Interviewer: The target is a bacterial (2Fe-2S) ferredoxin domain-containing protein.

Target sequence: MATVNDDINLAQAAPVTTAPLQRHVFVCTGKSCQANNSQAVLETFWAQLAERGLLYGKRGQMDGTVIVTTCGSIGLCQCGPAVLVYPDGVWYYNVQPDDVAEIADSHLVNNQPVQRLLARHLPLPV

Starting minibinder sequence: QLRRLIRALIFVIQIIRMLIEQLRNGEDEDEDEEDDKRVAIRYHIRIARQLIRQIIREIRRNS

The predicted pose of the binder on its target:
């Protein structure tokens, strides 16, 4: 009996891996956000976090504590590039590529959310 | 406290579903990008398990 090897099965496809993730950054890529530079914001997060050793990727070859993905299906896109820092529960709006270094240094390194961009703060109870 | 824990769990489940959907959409991601998303899924499953334990603890306190 042939099985589909590329089928996503969490029991089979999720090997026991202890990645040192502490944060997940979501960049909104809904149509309104894409028209307002969300792709450039995403790429800038990748570059700036990699430069600081913060980015997780490439099966752990980049072994930082932050993973960055899109969030198009969460339904949180209120125009302007929106960024969520999880589990901190910090929502930024109107994020431009030039803002990314400040978020990385102030928030992701020093745990100080960038107040001028802050839209909402709903911490996860952990 | 209990209401906040349940809302957090629902949100984490929505994140997990979103990541699974991204894997299933067949986007042109290489194997490294797919594996990174599986790592993110496991991270959020771990958080969900912690929230479930807290929820059970709170139910016992409020019963």

Designer: All structures and binding effects here are computed, and would take experiments to confirm.

Interviewer: The first variant of the binder is Arg38Ser/Tyr43Glu. Arg38 has no lasting target contact, while Tyr43 lies against target Leu21, Gln22 and Tyr86 and hydrogen-bonds to that glutamine's backbone. What happens?

Designer: A large predicted loss, with no reliable placement of the binder. Trading an aromatic ring for a charge beside nonpolar side chains is the likely cause, though the two substitutions aren't separated.

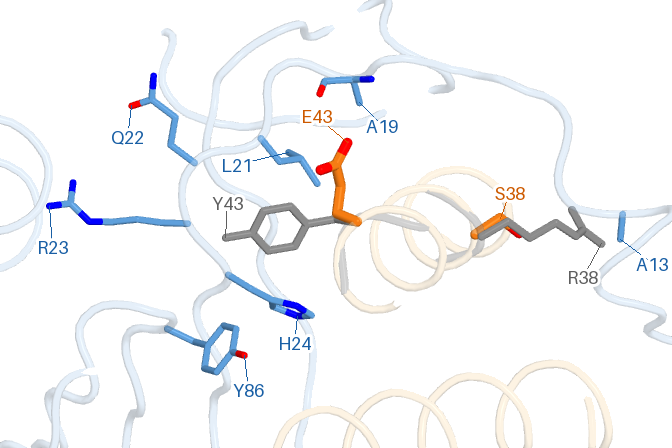
Arg38Ser/Tyr43Glu overlaid on the earlier pose, with old side chains gray, new ones orange, and target residues, including Leu21, Gln22 and Tyr86, blue. Each close-up shows one of several predicted models, with close polar atoms joined by dashes; the description keeps to bonds found in a majority of the models.

Interviewer: What about Met18Gln, in the first helix? The methionine touches target Phe26, Cys71 and Ile74.

Designer: Predicted binding is about the same. Glutamine keeps only the Ile74 contact, suggesting that methionine's other contacts contribute little.

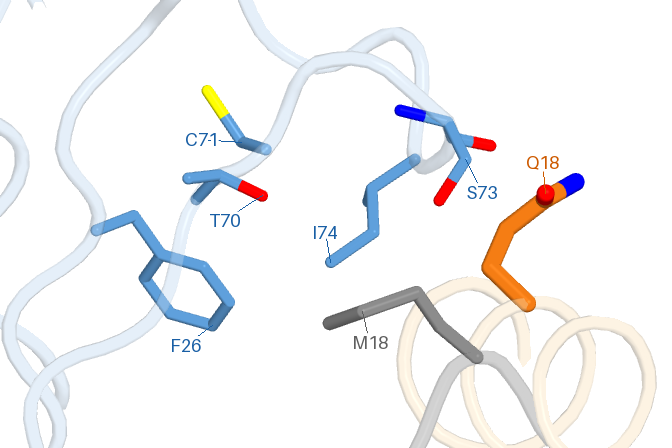
Met18Gln beside target Phe26, Cys71 and Ile74.

Interviewer: In Leu23Phe/Ala40Met, Leu23 has no regular partner on the target, and Ala40, in the second helix, rests on target Ile67.

Designer: That pair is predicted to impair binding, and the binder's position becomes uncertain. Methionine may be too bulky for alanine's space, but the phenylalanine could also be responsible.

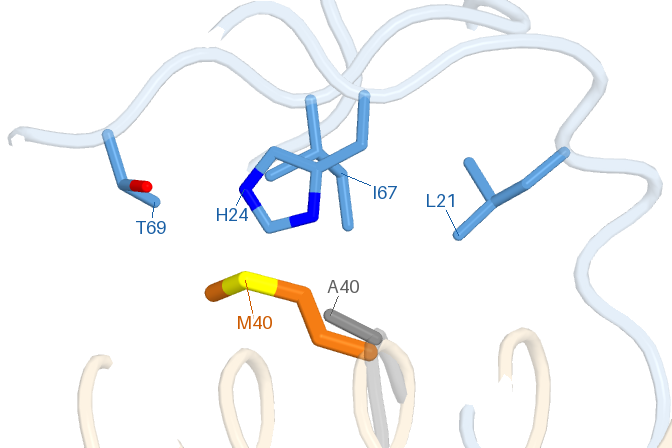
Ala40Met near target Leu21, His24, Ile67 and Thr69.

Interviewer: And Leu19Ile, where the leucine sits against target His24?

Designer: The prediction hardly moves. Isoleucine only grazes His24, while binder Met18 picks up target Leu76, perhaps compensating. The starting sequence remains the working design.

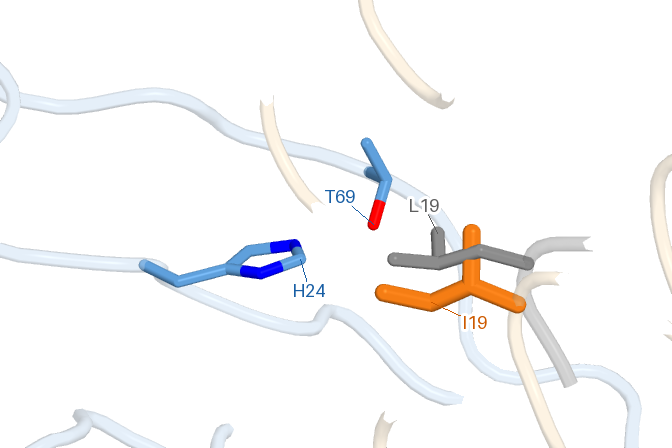
Leu19Ile with target His24 and Thr69.

Interviewer: Next is Ile41Val/Tyr43Trp. Ile41 makes no consistent target contact, and Tyr43 is the ring against target Leu21, Gln22 and Tyr86.

Designer: This is a far better predicted binder, and it becomes the working design. Trp43 keeps those neighbours, adds target Arg23 and hydrogen-bonds to the backbone of target Leu21. Binder Lys37 also reaches target Thr69. The broader ring probably covers this patch more fully, although this variant alone can't assign the credit.

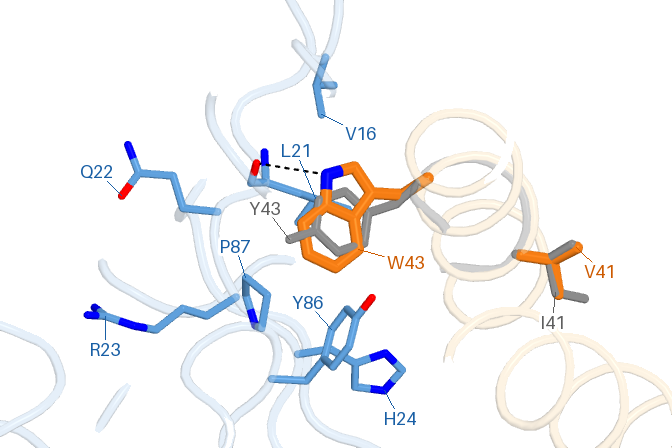
Ile41Val/Tyr43Trp near target Leu21, Gln22, Arg23 and Tyr86, with the old binder overlaid on the new pose.

Interviewer: Val41Ile/Gln50Arg restores the isoleucine at a position without lasting contacts, and replaces a glutamine touching target Ala13.

Designer: Predicted binding stays level, so neither is kept. Neither new side chain engages the target steadily. Since position 41 reverts without apparent cost, tryptophan looks like the source of the previous gain.

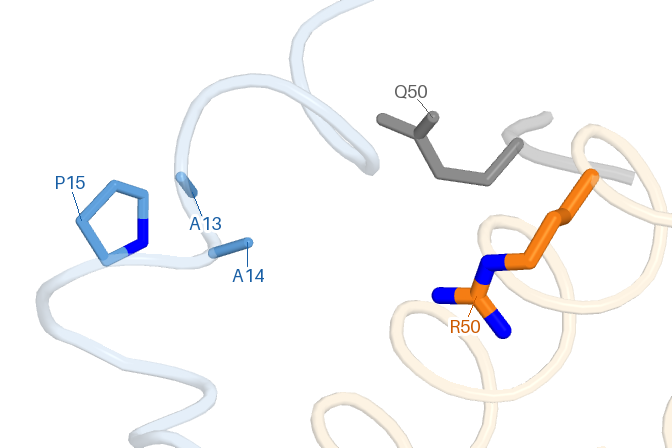
Gln50Arg beside target Ala13, Ala14 and Pro15.

Interviewer: What does Gln54Arg do? That glutamine has no settled target partner.

Designer: It makes no appreciable predicted difference. Arginine hydrogen-bonds to the backbone of target Pro125 and Val126, but bonds to a possibly mobile chain end may be worth little.

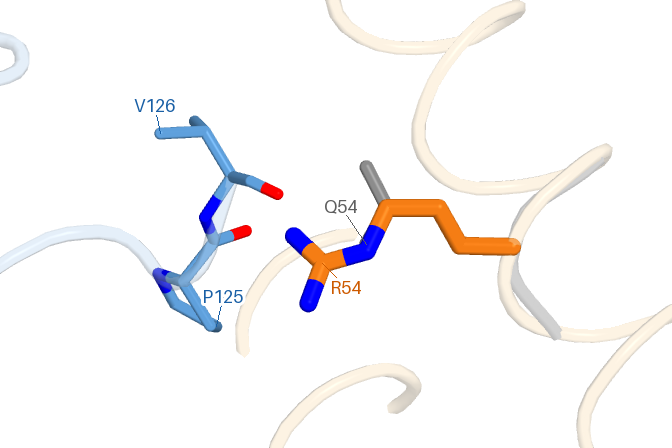
Gln54Arg with target Pro125 and Val126, the old binder superimposed on the new pose.

Interviewer: Consider Arg7Ala/Ile15Glu, both in the first helix. Arg7 lacks a persistent contact, and Ile15 lies against target Phe26 and Tyr86.

Designer: It is predicted to destabilize the complex severely, and no dependable binding arrangement emerges. Burying a carboxylate against two aromatic rings would be costly, so I suspect position 15, without excluding the lost arginine.

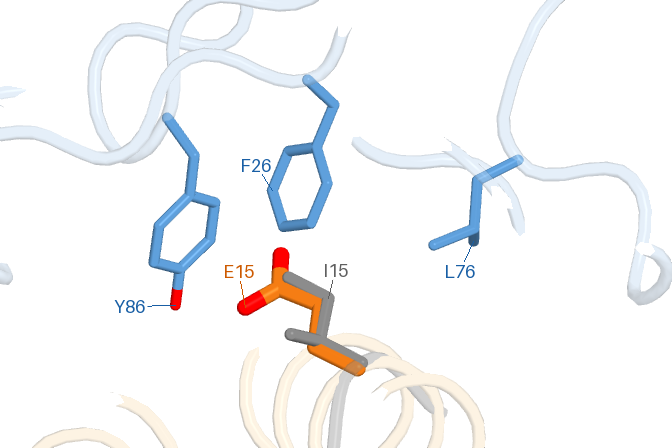
Ile15Glu overlaid on the earlier pose, beside target Phe26, Leu76 and Tyr86.

Interviewer: How about Val12Asp? In the working design, the valine just brushes target Tyr86.

Designer: A predicted gain, and it is carried forward. Asp12 hydrogen-bonds to Tyr86, while binder Phe11 gains contact with target Trp91, and binder Ile47 with target Tyr86. A hydrogen-bond acceptor probably suits the tyrosine's hydroxyl better than a loosely fitting valine.

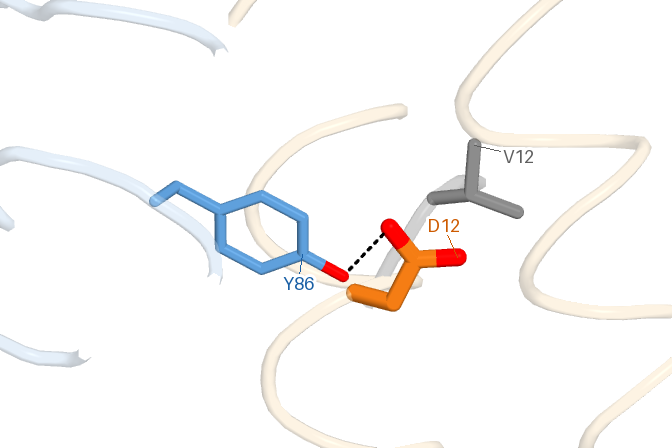
Val12Asp beside target Tyr86.

Interviewer: Then comes Met18His/Leu19Tyr. Met18 now touches target Phe26, Cys71, Ile74 and Leu76, and Leu19 touches target His24.

Designer: The predicted result is a tie, so the working design stands. His18 hydrogen-bonds to the backbone of target Gly72, and Tyr19 to target Thr69 and the Thr70 backbone. Binder Gln22 loses its own bond to that backbone, so the new interactions may merely replace old ones.

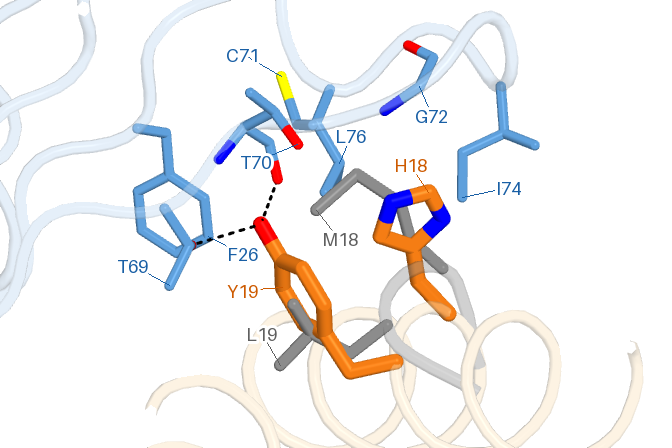
Met18His/Leu19Tyr among target Phe26, Thr69, Thr70, Gly72 and Ile74.

Interviewer: Asp12Asn/Gln50Arg changes the aspartate bonded to target Tyr86 and a glutamine that now skims target Leu10.

Designer: Binding is predicted to be much the same, and neither is adopted. Asn12 keeps the hydrogen bond, and Arg50 only grazes target Val126. That suggests position 12 benefits from the bond more than from the charge.

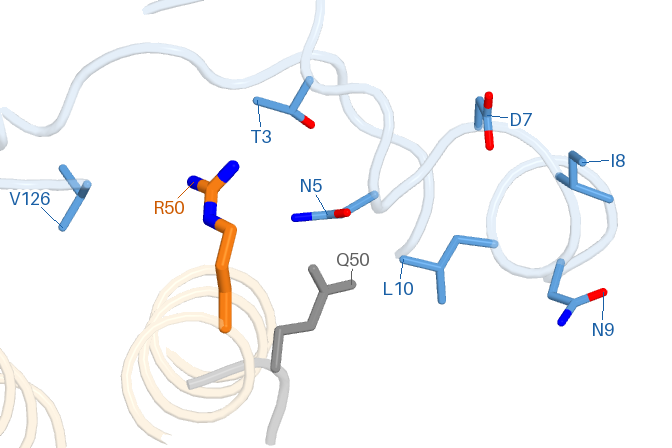
Gln50Arg with target residues including Leu10 and Val126.

Interviewer: What about Glu33Leu/Arg57Glu, in the second helix? Glu33 scarcely reaches target Trp46, and Arg57 has no regular contact.

Designer: The pair is predicted to improve binding, and both enter the working design. Leu33 settles against target Trp46 and Thr69, while Glu57 finds no steady partner. Binder Asp36 gains target Ile67 and binder Lys37 hydrogen-bonds to target Thr70, though binder Asp32 loses its salt bridge to target Arg59. Nonpolar contact with the tryptophan is a plausible explanation, but neither substitution appears alone.

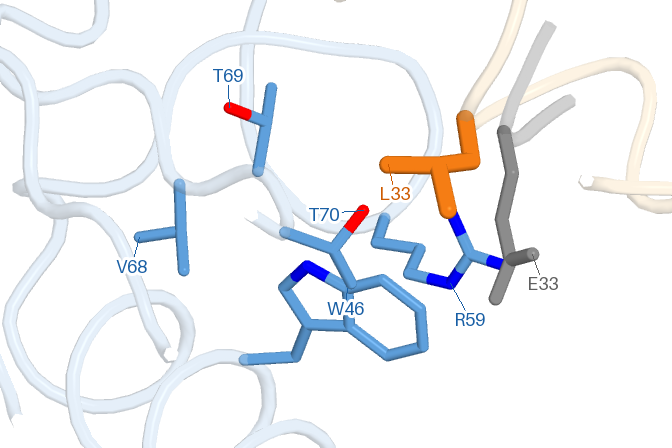
Glu33Leu near target Trp46, Arg59, Thr69 and Thr70.

Interviewer: Val39Phe enlarges a side chain lying against target Tyr56 and Ile67. What follows?

Designer: No real predicted change, so valine stays. Phenylalanine keeps Tyr56 and exchanges Ile67 for target Pro20 and Leu21, apparently an even trade.

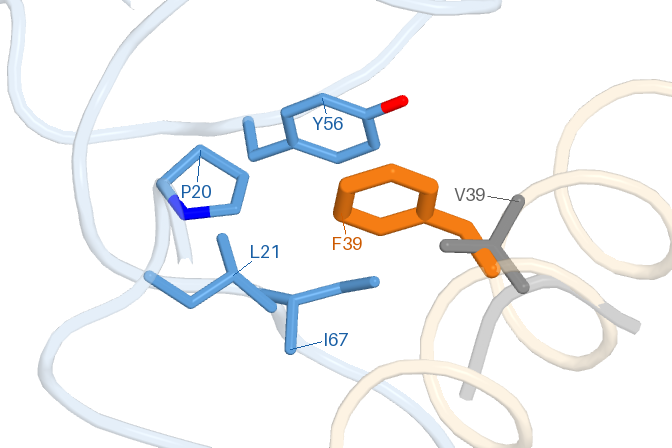
Val39Phe among target Pro20, Leu21, Tyr56 and Ile67.

Interviewer: And Arg53Lys, where the arginine has no lasting hold on the target?

Designer: It is an equivalent predicted binder. Lysine has no lasting contact either and preserves the charge, so the interface probably notices little.

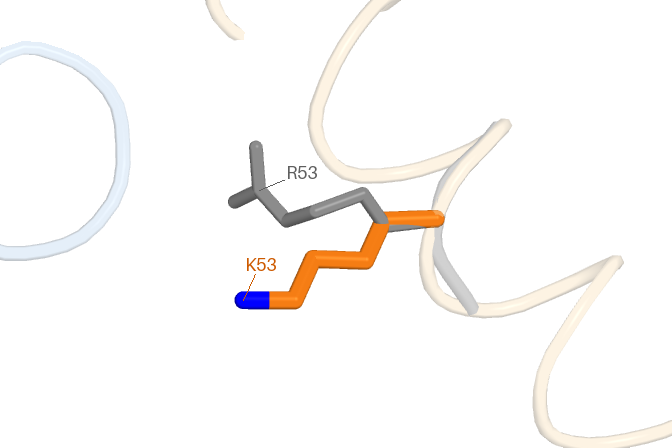
Arg53Lys, with the old binder overlaid on the new pose and no target residue close enough to draw.

Interviewer: In Gln22Ser/Arg53Ser, that same arginine changes along with the binder's Gln22, which hydrogen-bonds to the backbone of target Thr70.

Designer: Predicted binding holds about steady. Neither serine keeps a target contact, which suggests the glutamine's bond is dispensable.

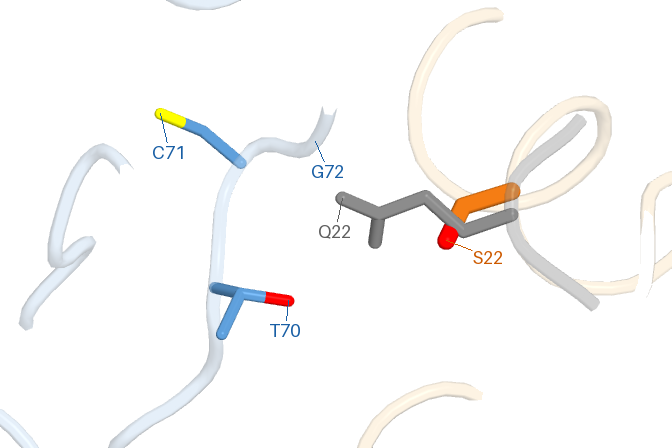
Gln22Ser beside target Thr70, Cys71 and Gly72.

Interviewer: Arg4Lys alters a residue early in the first helix that lightly touches target Pro125.

Designer: The prediction is essentially unchanged, and the working design stays as it is. Lysine touches Pro125 just as lightly, as might be expected of a similar side chain. Binder Arg42 gains contact with target Thr17, to no evident effect.

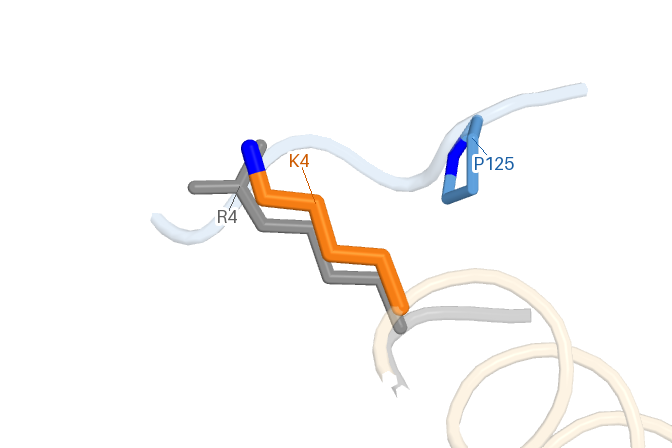
Arg4Lys next to target Pro125.

Interviewer: How does Met18Asn/Trp43Met fare? Met18 currently meets target Phe26 and Cys71, and Trp43 spans target Leu21, Gln22, Arg23, His24 and Tyr86.

Designer: It is a poorer predicted binder. Met43 retains only Leu21 and His24, while Asn18 touches target Ile74 and hydrogen-bonds to the backbone of target Cys71. Position 18 tolerates other polar residues, so the missing ring is the likelier cause.

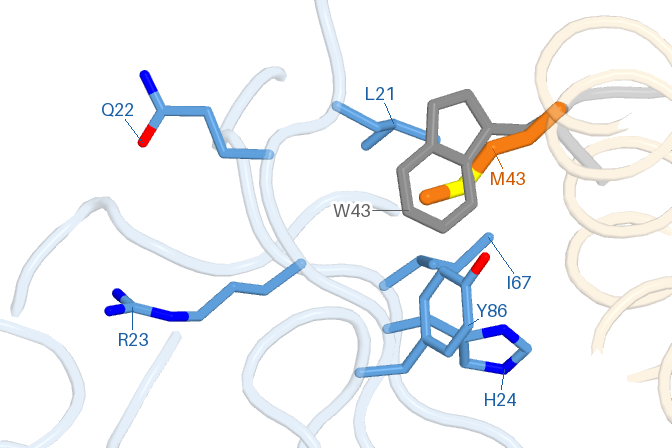
Trp43Met among target Leu21, Gln22, Arg23, His24 and Tyr86.

Interviewer: And Trp43Leu by itself, on that same patch?

Designer: The predicted loss is large, so tryptophan stays. Leucine reaches only target Leu21, and binder Ala8, Met18 and Gln22 lose contacts elsewhere. This isolates position 43, where being hydrophobic seems insufficient. A broad ring may help seat the whole binder, with flexible methionine perhaps a closer stand-in than branched leucine.

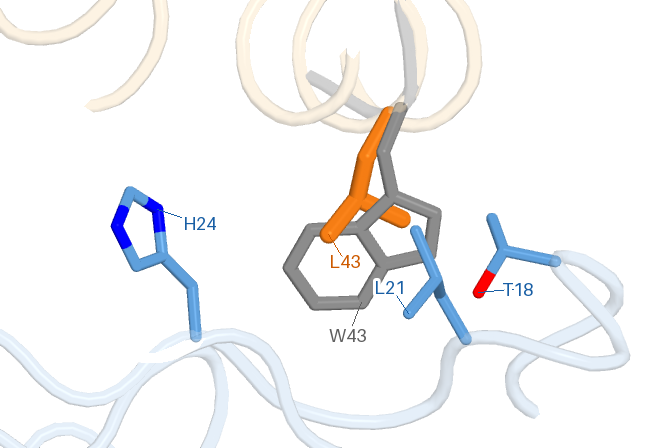
Trp43Leu near target Thr18, Leu21 and His24, with the old binder superimposed on the new pose.

Interviewer: What about Asp28Gly, in the binder's loop? The aspartate makes glancing contact with target Thr70.

Designer: Neither a predicted gain nor a loss, and it isn't kept. Glycine has no stable target contact, and there was probably little to lose.

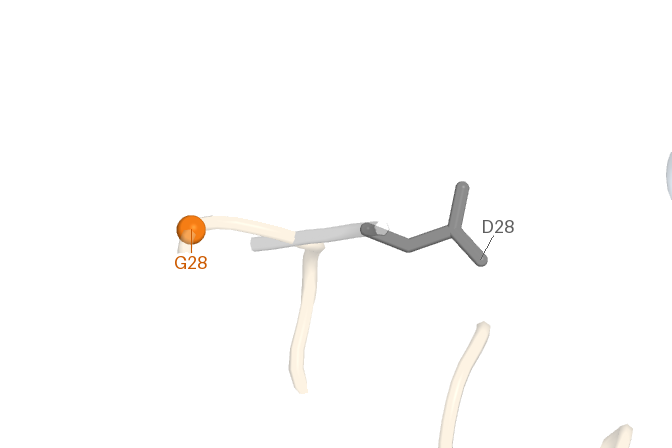
Asp28Gly, with the old binder overlaid on the new pose and no target residue near enough to show.

Interviewer: Which design comes out best overall?

Designer: The one carrying Val12Asp/Glu33Leu/Ile41Val/Tyr43Trp/Arg57Glu. It is a far better predicted binder than the start, with a confidently modelled interface.

Final sequence: QLRRLIRALIFDIQIIRMLIEQLRNGEDEDEDLEDDKRVAVRWHIRIARQLIRQIIEEIRRNS

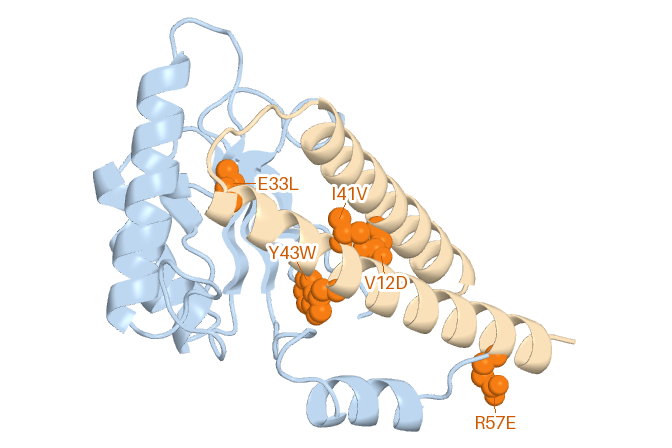
The whole final complex, with the target pale blue, the binder pale orange and side chains that differ from the start as orange spheres.

Interviewer: So what does this target want from a binder?

Designer: Above all, the predictions favor a broad aromatic side chain at binder position 43, with tryptophan covering target Leu21 through His24 and Tyr86. They also favor a hydrogen-bonding partner for that tyrosine at position 12, either aspartate or, apparently, asparagine. Around it, binder Phe11, Ile15 and Ile47 supply nonpolar contacts, and binder His44 hydrogen-bonds to target His24, though none of these is varied alone. Leucine at 33, against target Trp46, looks helpful on the evidence of a paired substitution.

They disfavor smaller, nonaromatic residues at 43 and, less certainly because those substitutions come in pairs, a negative charge at 15 and added bulk at 40 or 23. Binder positions 18, 19, 22, 39 and 54 tolerate changes, but extra contacts or hydrogen bonds there bring no clear predicted benefit.